Client: My target is a bacterial acyl carrier protein: MVFEKVVKIIAEQLGVEDIASIKKETSLINDLEADSLDAVEIIMAIEDEFDVEIPDDEAEHFKNIGDIVTFVEKNL

My starting antibody Fv, numbered sequentially along each chain, is: VH: EVQLVESGGGLVQPKGSLKLSCAASGFKFGFKMMNWVRQAPGKGLEWVARINIKVKNYVTYYADSVKDRFTISRDDSQSMLYLQMNNLKTEDTAMYYCVRGFSGYWGQGTSVTVSS VL: DIQMTQSPASLSASVGETVTITCRASGNIRNRLAWFQQKQGKSPQLLVYNAHKLLDGVPSRFSGSGSGTQYSLKINSLQPEDFGSYYCQHLPIGPSTFGGGTKLEIK

Predicted complex (target, then binder):
């Protein structure tokens, strides 16, 4: 549920057509070639979707999509 | 490389109309919110309008100063952003910038002068 | 809508000095704030996003701070190329607002 919604947001923001290629270990920067502003936009869209706050210092340590999903799940 | 190129500025009389365009390239235009920001000569920056993406039903937002006179729109197939400006006032005289997302990428601007 | 009060409106300083520019929001903006530099005749350039995050390529003498309703941009060891205008911007999903700007002049 959380993973699928997060992947949908990322795919929409970055224009990824093959949603199935996006995994928990996928990196926004390294695998999907997002720049730092893309990452900010994605985090804000995720905060809006789930009505959660993701502090900047937590977001800085996210290495992959799995880290994002884990944080969101923990804070629902 | 992200590029945003505005056009359509010029001299127009009060109560006239003008349509600005912004040609976007170097990114997937249909997946990014887009904005217009303006700057009157010698003055500060003023956000004008924003339009969201298709999956958000192209929801629009406007500054109070332009509400009901300006219409932001987009054509994702052509990677174009537009600003239709109606019932123009001398206060609308400004450089108008096309801006992607949360203001990280700006065009060079197009100049609009509203004068008798 | 959130109103952004930026101060000072103008500031004159010497090379090597440290200067601070502030923005106060009319309500909590949750660090959804960016800082911009604008050189005369040019488009604004992003310096800081999310109140604290320095954009890659921006000199480390720039820093952003604050939370809630009070935010600041600090420029350590001011350089000649730092003169120009500075703006803060509140960046929500909905309507956005800029601070009134600060003109920084180098003595």
């Amino acid at each position: 549920m959380v993973f699928e919604k997060v992947v949908k947001i990322i795919a929409e923001q970055l224009g990824v057509e093959d949603i199935a290629s996006i995994k928990k270990e996928t990196s926004l920067i390294n695998d999907l070639e997002a720049d730092s502003l893309d990452a900010v936009e994605i985090i804000m869209a995720i905060e809006d979707e789930f009505d959660v706050e993701i502090p900047d210092d937590e977001a800085e340590h996210f290495k992959n999509i799995g880290d994002i999903v884990t944080f969101v799940e923990k804070n629902l | 490389e992200v590029q945003l190129v505005e056009s359509g500025g010029g001299l127009v009389q009060p109560k006239g109309s003008l349509k600005l365009s912004c040609a976007a390239s170097g990114f997937k235009f249909g997946f990014k919110m887009m904005n217009w920001v303006r700057q009157a000569p010698g003055k500060g920056l003023e956000w004008v309008a924003r339009i969201n993406i298709k999956v958000k039903n192209y929801v629009t937002y406007y500054a109070d100063s332009v509400k009901d006179r300006f219409t932001i729109s987009r054509d994702d197939s052509q990677s174009m952003l537009y600003l239709q400006m109606n019932n123009l006032k001398t206060e609308d005289t400004a450089m108008y910038y096309c801006v992607r997302g949360f203001s990280g990428y700006w065009g060079q601007g197009t100049s609009v002068t509203v004068s008798s | 809508d959130i109103q952004m009060t930026q101060s000072p409106a103008s500031l004159s300083a010497s090379v090597g000095e440290t200067v601070t520019i502030t923005c106060r929001a009319s309500g909590n903006i949750r660090n959804r704030l960016a800082w911009f530099q604008q050189k005369q005749g040019k488009s604004p350039q992003l310096l800081v996003y999310n109140a604290h995050k320095l954009l890659d390529g921006v000199p480390s003498r720039f820093s952003g701070s604050g939370s809630g309703t009070q935010y600041s941009l600090k420029i350590n060891s001011l350089q000649p190329e730092d003169f120009g205008s500075y703006y803060c911007q509140h960046l929500p999903i909905g309507p956005s607002t800029f601070g009134g700007g600060t003109k920084l002049e180098i003595k």

Where does it sit?

Consultant: On an acidic, largely helical surface. VL Y49, L46 and L55 gather around the target's L37, and VH F102 covers its E41 and M44. VH K32 and VL R30, R32 and K53 pair with surrounding carboxylates, while VH K28 hydrogen-bonds to the backbone of target G15. All structures and binding changes here are computed, with no measurement to confirm them.

Client: What does VH F31H do?

Consultant: Computed binding goes up. In CDR-H1, phenylalanine simply rests against target E12 and G15. Histidine keeps that fit and adds a hydrogen bond to the E12 backbone, so a polar ring probably suits this spot. VL R32 also gains a salt bridge to target D56. The substitution stays.

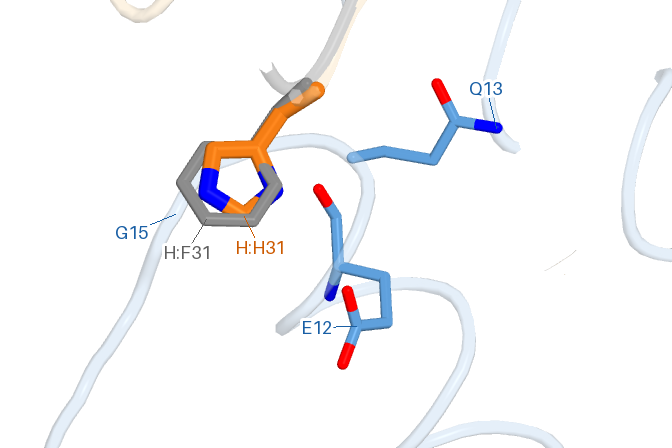
VH F31H beside target E12, Q13 and G15, with the old side chain gray, the new orange and the target blue. Each close-up shows one of several predicted models, with close polar atoms joined by dashes; the discussion ignores those that don't recur across predictions.

Client: And VL N50I, in CDR-L2?

Consultant: It is expected to help, and is carried forward. Isoleucine gives up asparagine's hydrogen bond to target D56 but still touches V40. A nonpolar partner may suit that valine, though no new contact explains the gain.

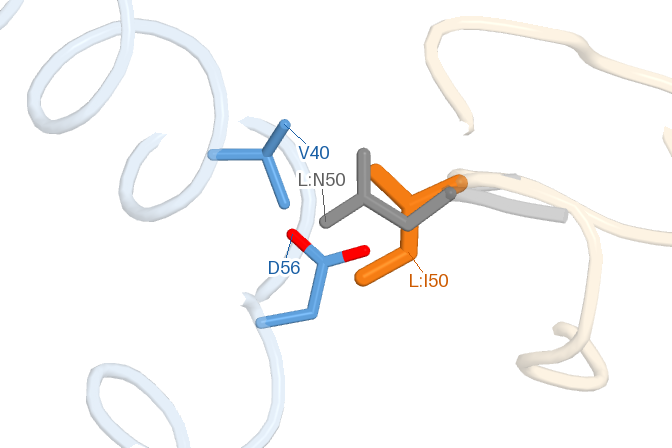
VL N50I with target V40 and D56.

Client: What about VH G104S, in CDR-H3?

Consultant: Computed binding holds about level, so glycine stays. Both residues only graze target L37. Elsewhere, VH V55 gains contact with target K8, while other contacts, including VH F102's backbone hydrogen bond to E41, disappear.

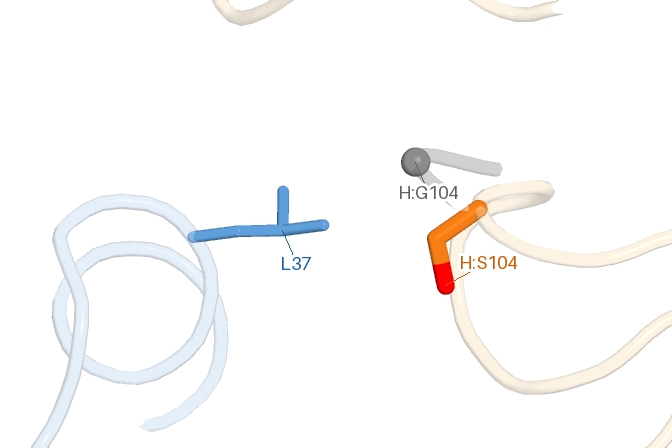
VH G104S near target L37.

Client: Suppose we combine VH I53L/V55A with VL K53H?

Consultant: That is predicted to strengthen binding, making it the best design so far. In CDR-H2, leucine brushes target Q13 as well as E12, and alanine still reaches E12. In CDR-L2, histidine replaces lysine's salt bridge to target E60 with a hydrogen bond. No single substitution can take the credit.

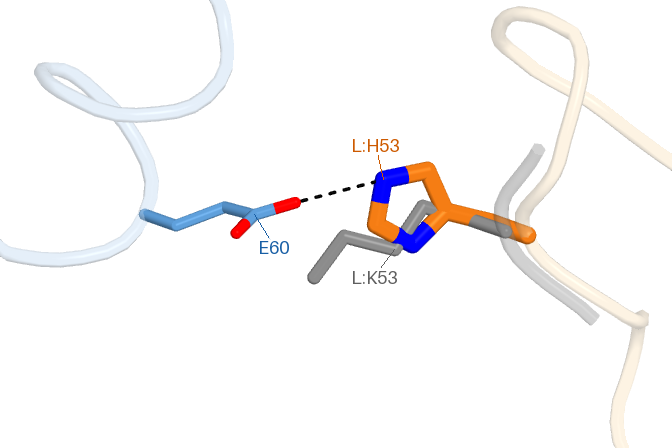
VL K53H beside target E60.

Client: How does VH F102L fare?

Consultant: Predicted binding is about the same, and it is not adopted. Leucine keeps this CDR-H3 position's contacts with target E41 and M44 and adds V40. Apparently the patch accepts an aliphatic side chain as readily as a ring.

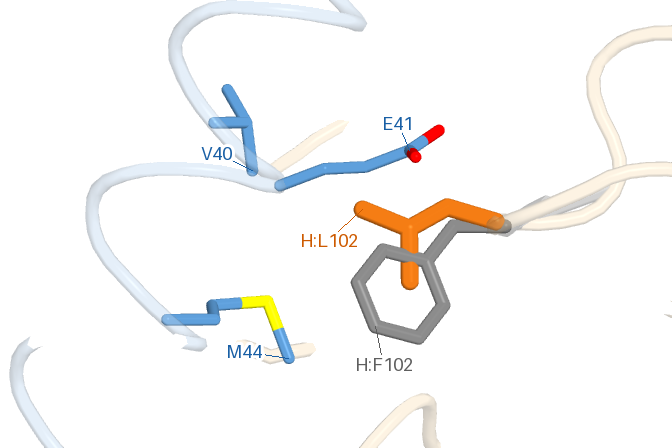
VH F102L against target V40, E41 and M44.

Client: And VH G104K?

Consultant: It is expected neither to help nor to hurt, so glycine remains. Lysine lies more fully against target L37, but its charge finds no partner.

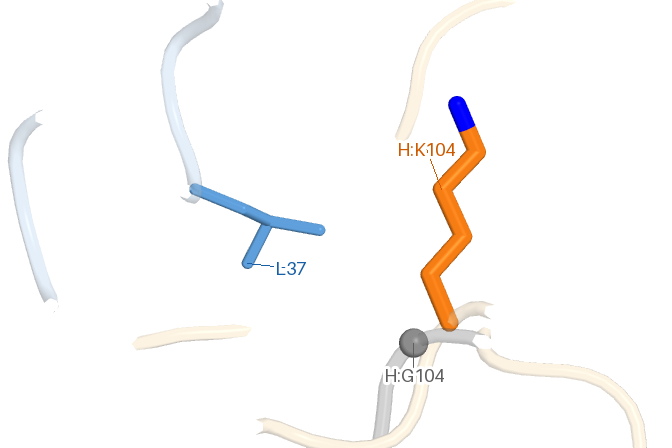
VH G104K beside target L37.

Client: What about VL I93L, in CDR-L3?

Consultant: Computed binding hardly moves, and isoleucine stays. Leucine retains target M44 and extends to D48, where a hydrocarbon presumably offers a carboxylate little.

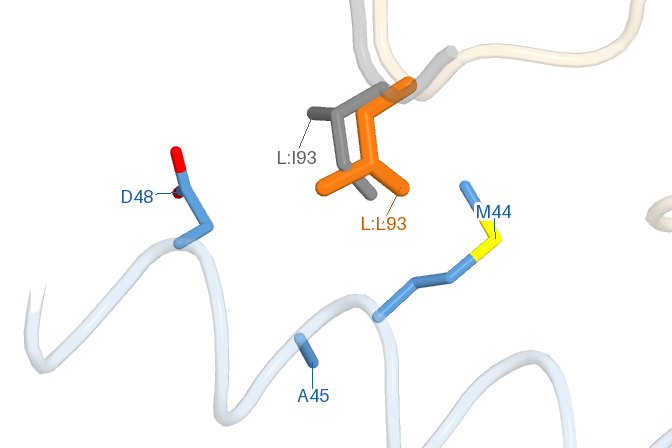
VL I93L with target M44, A45 and D48.

Client: Take VH A55P/G104Y with VL Y49F/I50R.

Consultant: This mutant is far less likely to bind, by the model, and is dropped. Proline still touches target E12, and tyrosine meets L37. Arginine gains salt bridges to E47 and D56, but phenylalanine, at a framework position, lacks the hydroxyl that bonded to target S36. The VL R30 bridge to E47 and VH F102's backbone bond to E41 also go. Added charge pairs may merely displace existing ones, though the cause is not isolated.

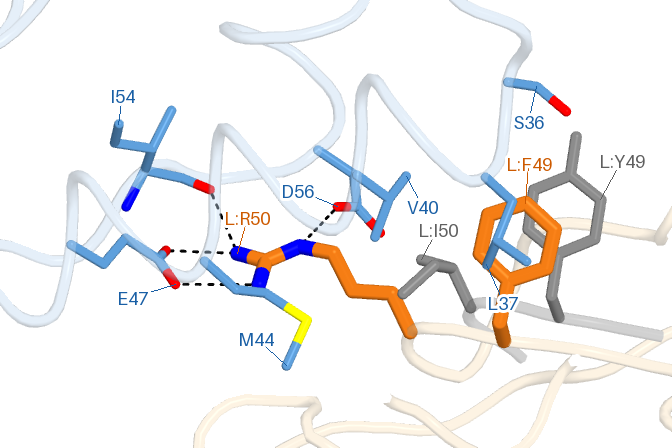
VL Y49F/I50R with target S36, L37, V40, E47 and D56.

Client: What does VH G30K do, in CDR-H1?

Consultant: It leaves computed binding essentially unchanged and is set aside. Glycine has no lasting target contact, and lysine only skims E12 without forming a salt bridge.

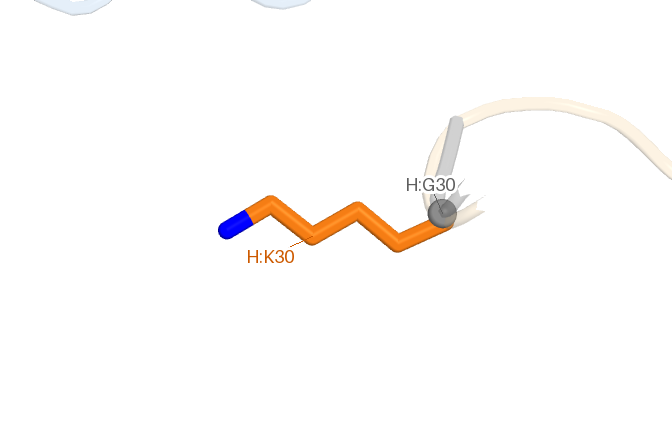
VH G30K, with no target residue close enough to draw.

Client: And VH K28T/H31Y with VL I93L?

Consultant: Computed binding goes down sharply, so these are not kept. Threonine loses the hydrogen bond to the target's G15 backbone. Tyrosine touches E12, Q13 and G15 but lacks histidine's backbone bond, and leucine trades M44 for D48. Since VL I93L alone is neutral, suspicion falls on the CDR-H1 pair.

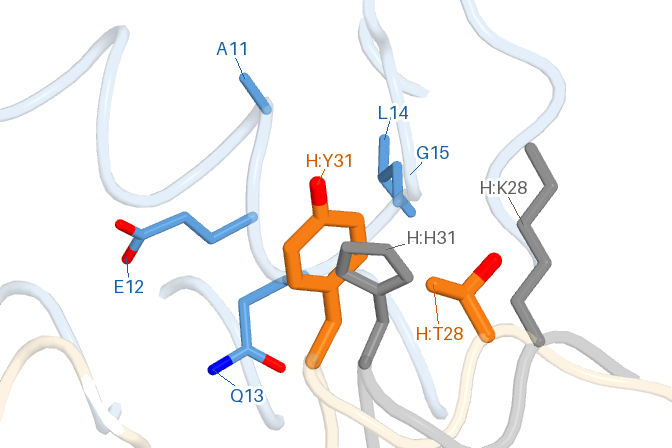
VH K28T/H31Y near target E12, Q13 and G15.

Client: How about VH G30P/L53S/Y105L?

Consultant: It is predicted to weaken binding greatly and is discarded. Proline, like glycine, makes no lasting contact. Serine loses light touches on target E12 and Q13, and leucine in CDR-H3 loses one on D35. VH K56 also loses its salt bridge to target E49. These modest losses hardly explain the drop, so altered loop shape may contribute.

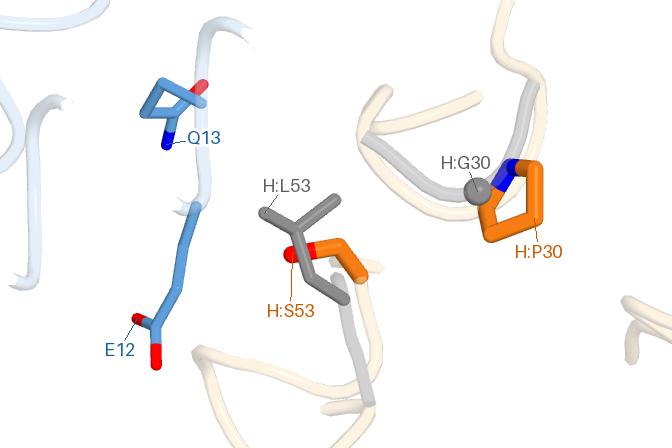
VH G30P/L53S near target E12 and Q13.

Client: What of VH G104N with VL R30T/L55V/I93V?

Consultant: The combination is expected to hurt, and the best design so far stands. Asparagine meets target L37 and VL V93 adds D48, but VL V55 in CDR-L2 no longer reaches L37. Threonine in CDR-L1 forfeits arginine's salt bridges to E47 and E53, and VL Y49 loses its bond to S36. Those lost polar contacts plausibly matter.

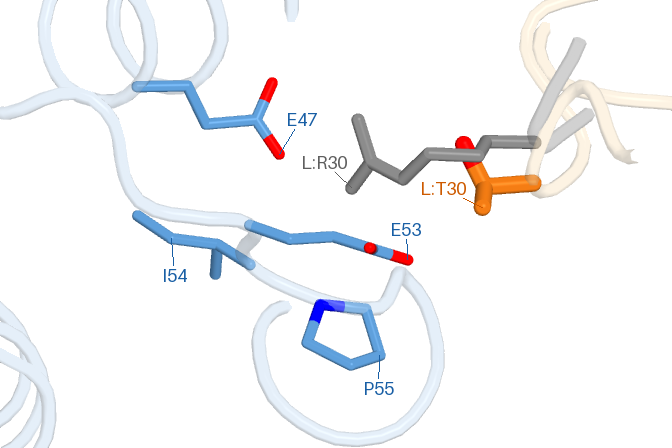
VL R30T with target E47, E53, I54 and P55.

Client: And VH G30V?

Consultant: Computed binding goes down, so glycine stays. Valine scarcely reaches target E12, and nearby VH K28 loses its bond to G15. With lysine tolerated here, the trouble may be valine's branching close to the loop backbone.

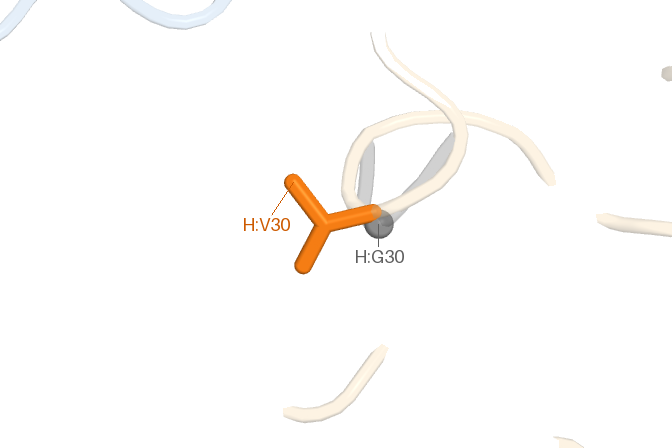
VH G30V, with no target residue near enough to show.

Client: What happens with VH F102L plus VL I50N/H52K/I93L?

Consultant: This mutant is more likely to bind, by the model, and becomes the best design so far. Lysine in CDR-L2 forms a salt bridge to target E60, where histidine had no lasting contact. Asparagine restores its hydrogen bond to D56, which VL H53 now also engages. The leucines add V40 and D48, although the VH 102 backbone bond to E41 and some contacts elsewhere are lost. Earlier, each leucine alone is neutral and isoleucine beats asparagine, so the lysine is a plausible but unproven contributor.

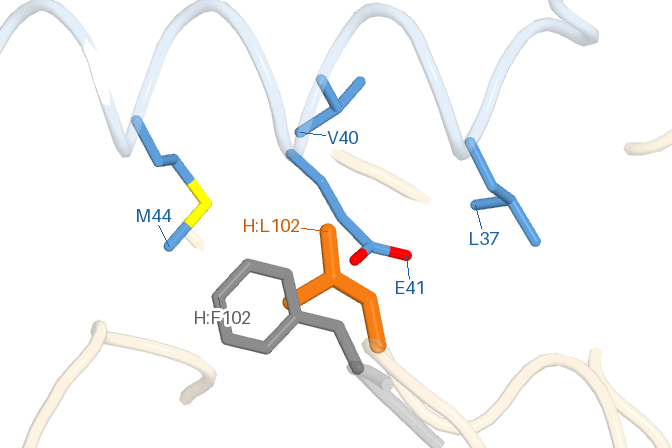
VH F102L with target L37, V40, E41 and M44.

Client: What about VL Y49K?

Consultant: Computed binding falls steeply, and tyrosine is retained. Lysine still hydrogen-bonds to target S36 and touches L37, but loses the ring's snug fit against S36 and V40. VL H53 also shifts from D56 to E60. Even on an acidic target, this nonpolar spot seems to need a broad ring more than a charge.

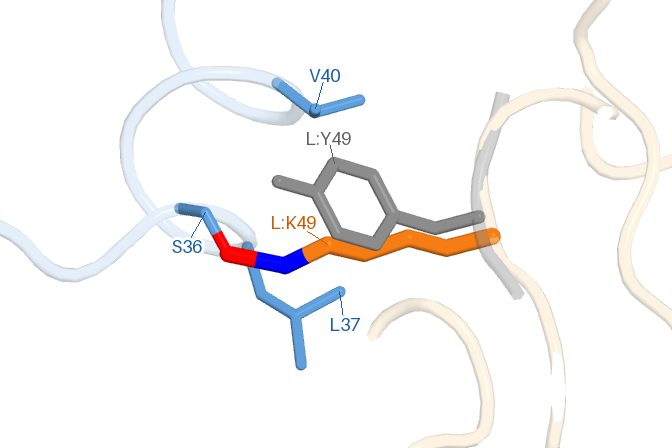
VL Y49K with target S36, L37 and V40.

Client: And VL R30K?

Consultant: Predicted binding is much the same, so arginine stays. Lysine keeps the salt bridge to target E53 and loses the one to E47, which suggests that the latter is dispensable.

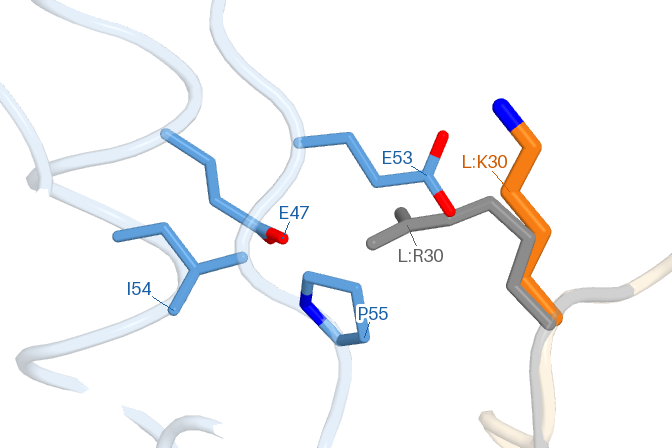
VL R30K with target E47, E53, I54 and P55.

Client: How does VH G101P do, in CDR-H3?

Consultant: It is predicted to weaken binding and is left out. Proline presses closer to target E41 than glycine does, but neighboring VH L102 loses M44. The stiffer backbone may pull that leucine out of position.

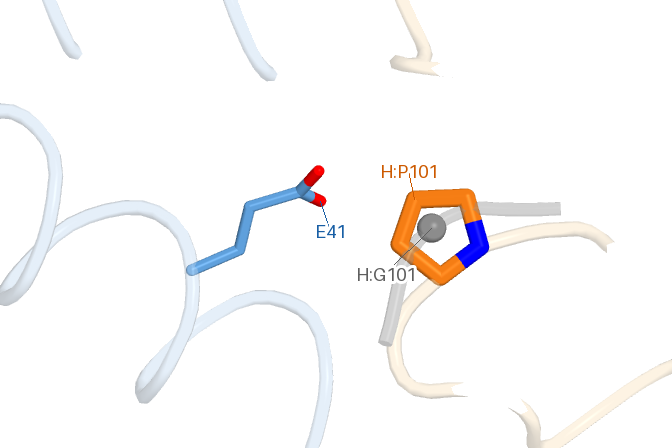
VH G101P beside target E41.

Client: And VH K56R/G104D with VL R30M/L93R?

Consultant: Computed binding goes down, so none is kept. VH R56 in CDR-H2 adds a salt bridge to target E49 alongside D48, while aspartate puts a charge against nonpolar L37. Methionine swaps the E47 and E53 salt bridges for contact with P55. VL R93 bonds to the E47 backbone but leaves M44, and VH K28 loses G15. Any of these costs could outweigh the gains.

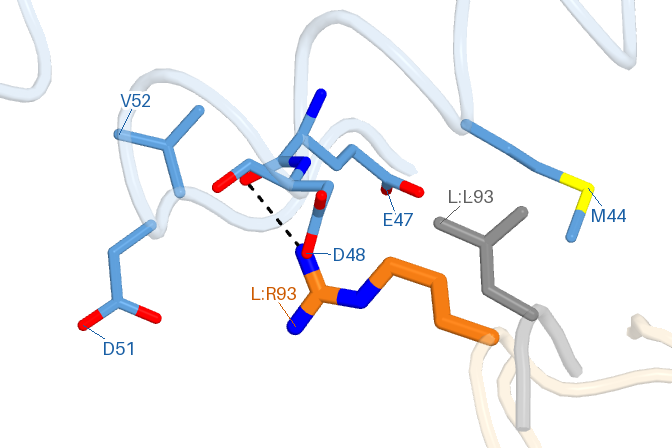
VL L93R with target M44, E47 and D48.

Client: Which design is best overall?

Consultant: The one carrying VH F31H/I53L/V55A/F102L and VL H52K/K53H/I93L, with VL N50 restored. It is predicted to bind far better than the start, with a confidently modelled interface.

Its sequence is: VH: EVQLVESGGGLVQPKGSLKLSCAASGFKFGHKMMNWVRQAPGKGLEWVARINLKAKNYVTYYADSVKDRFTISRDDSQSMLYLQMNNLKTEDTAMYYCVRGLSGYWGQGTSVTVSS VL: DIQMTQSPASLSASVGETVTITCRASGNIRNRLAWFQQKQGKSPQLLVYNAKHLLDGVPSRFSGSGSGTQYSLKINSLQPEDFGSYYCQHLPLGPSTFGGGTKLEIK

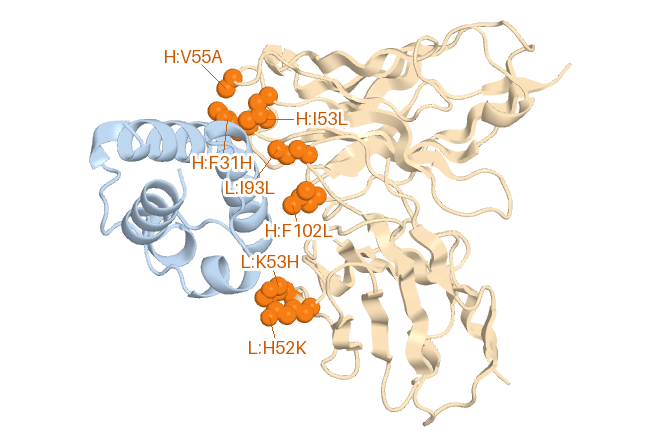
The final complex, with the target pale blue, the binder pale orange and side chains that differ from the start as orange spheres.

Client: So what does this target want from a binder?

Consultant: The predictions favor covering its nonpolar L37, V40 and M44 with tyrosine at VL 49, leucine or phenylalanine at VH 102, and aliphatic residues at VL 46, 55 and 93. Around that patch, they favor positive charges that reach a carboxylate: arginine or lysine at VL 30 for E53, VL R32 for E47, VL K52 for E60, VH K32 for D38 and VH K56 for D48. Several of these are never varied alone. VH H31 and K28 supply hydrogen bonds to the target backbone at E12 and G15, and VL N50 and H53 engage D56, though isoleucine also serves at VL 50.

They argue against lysine at VL 49, valine at VH 30 and proline at VH 101, and show no benefit from enlarging VH G104. Extra contacts are not expected to help when they come at the expense of the central packing or the CDR-H1 hydrogen bonds.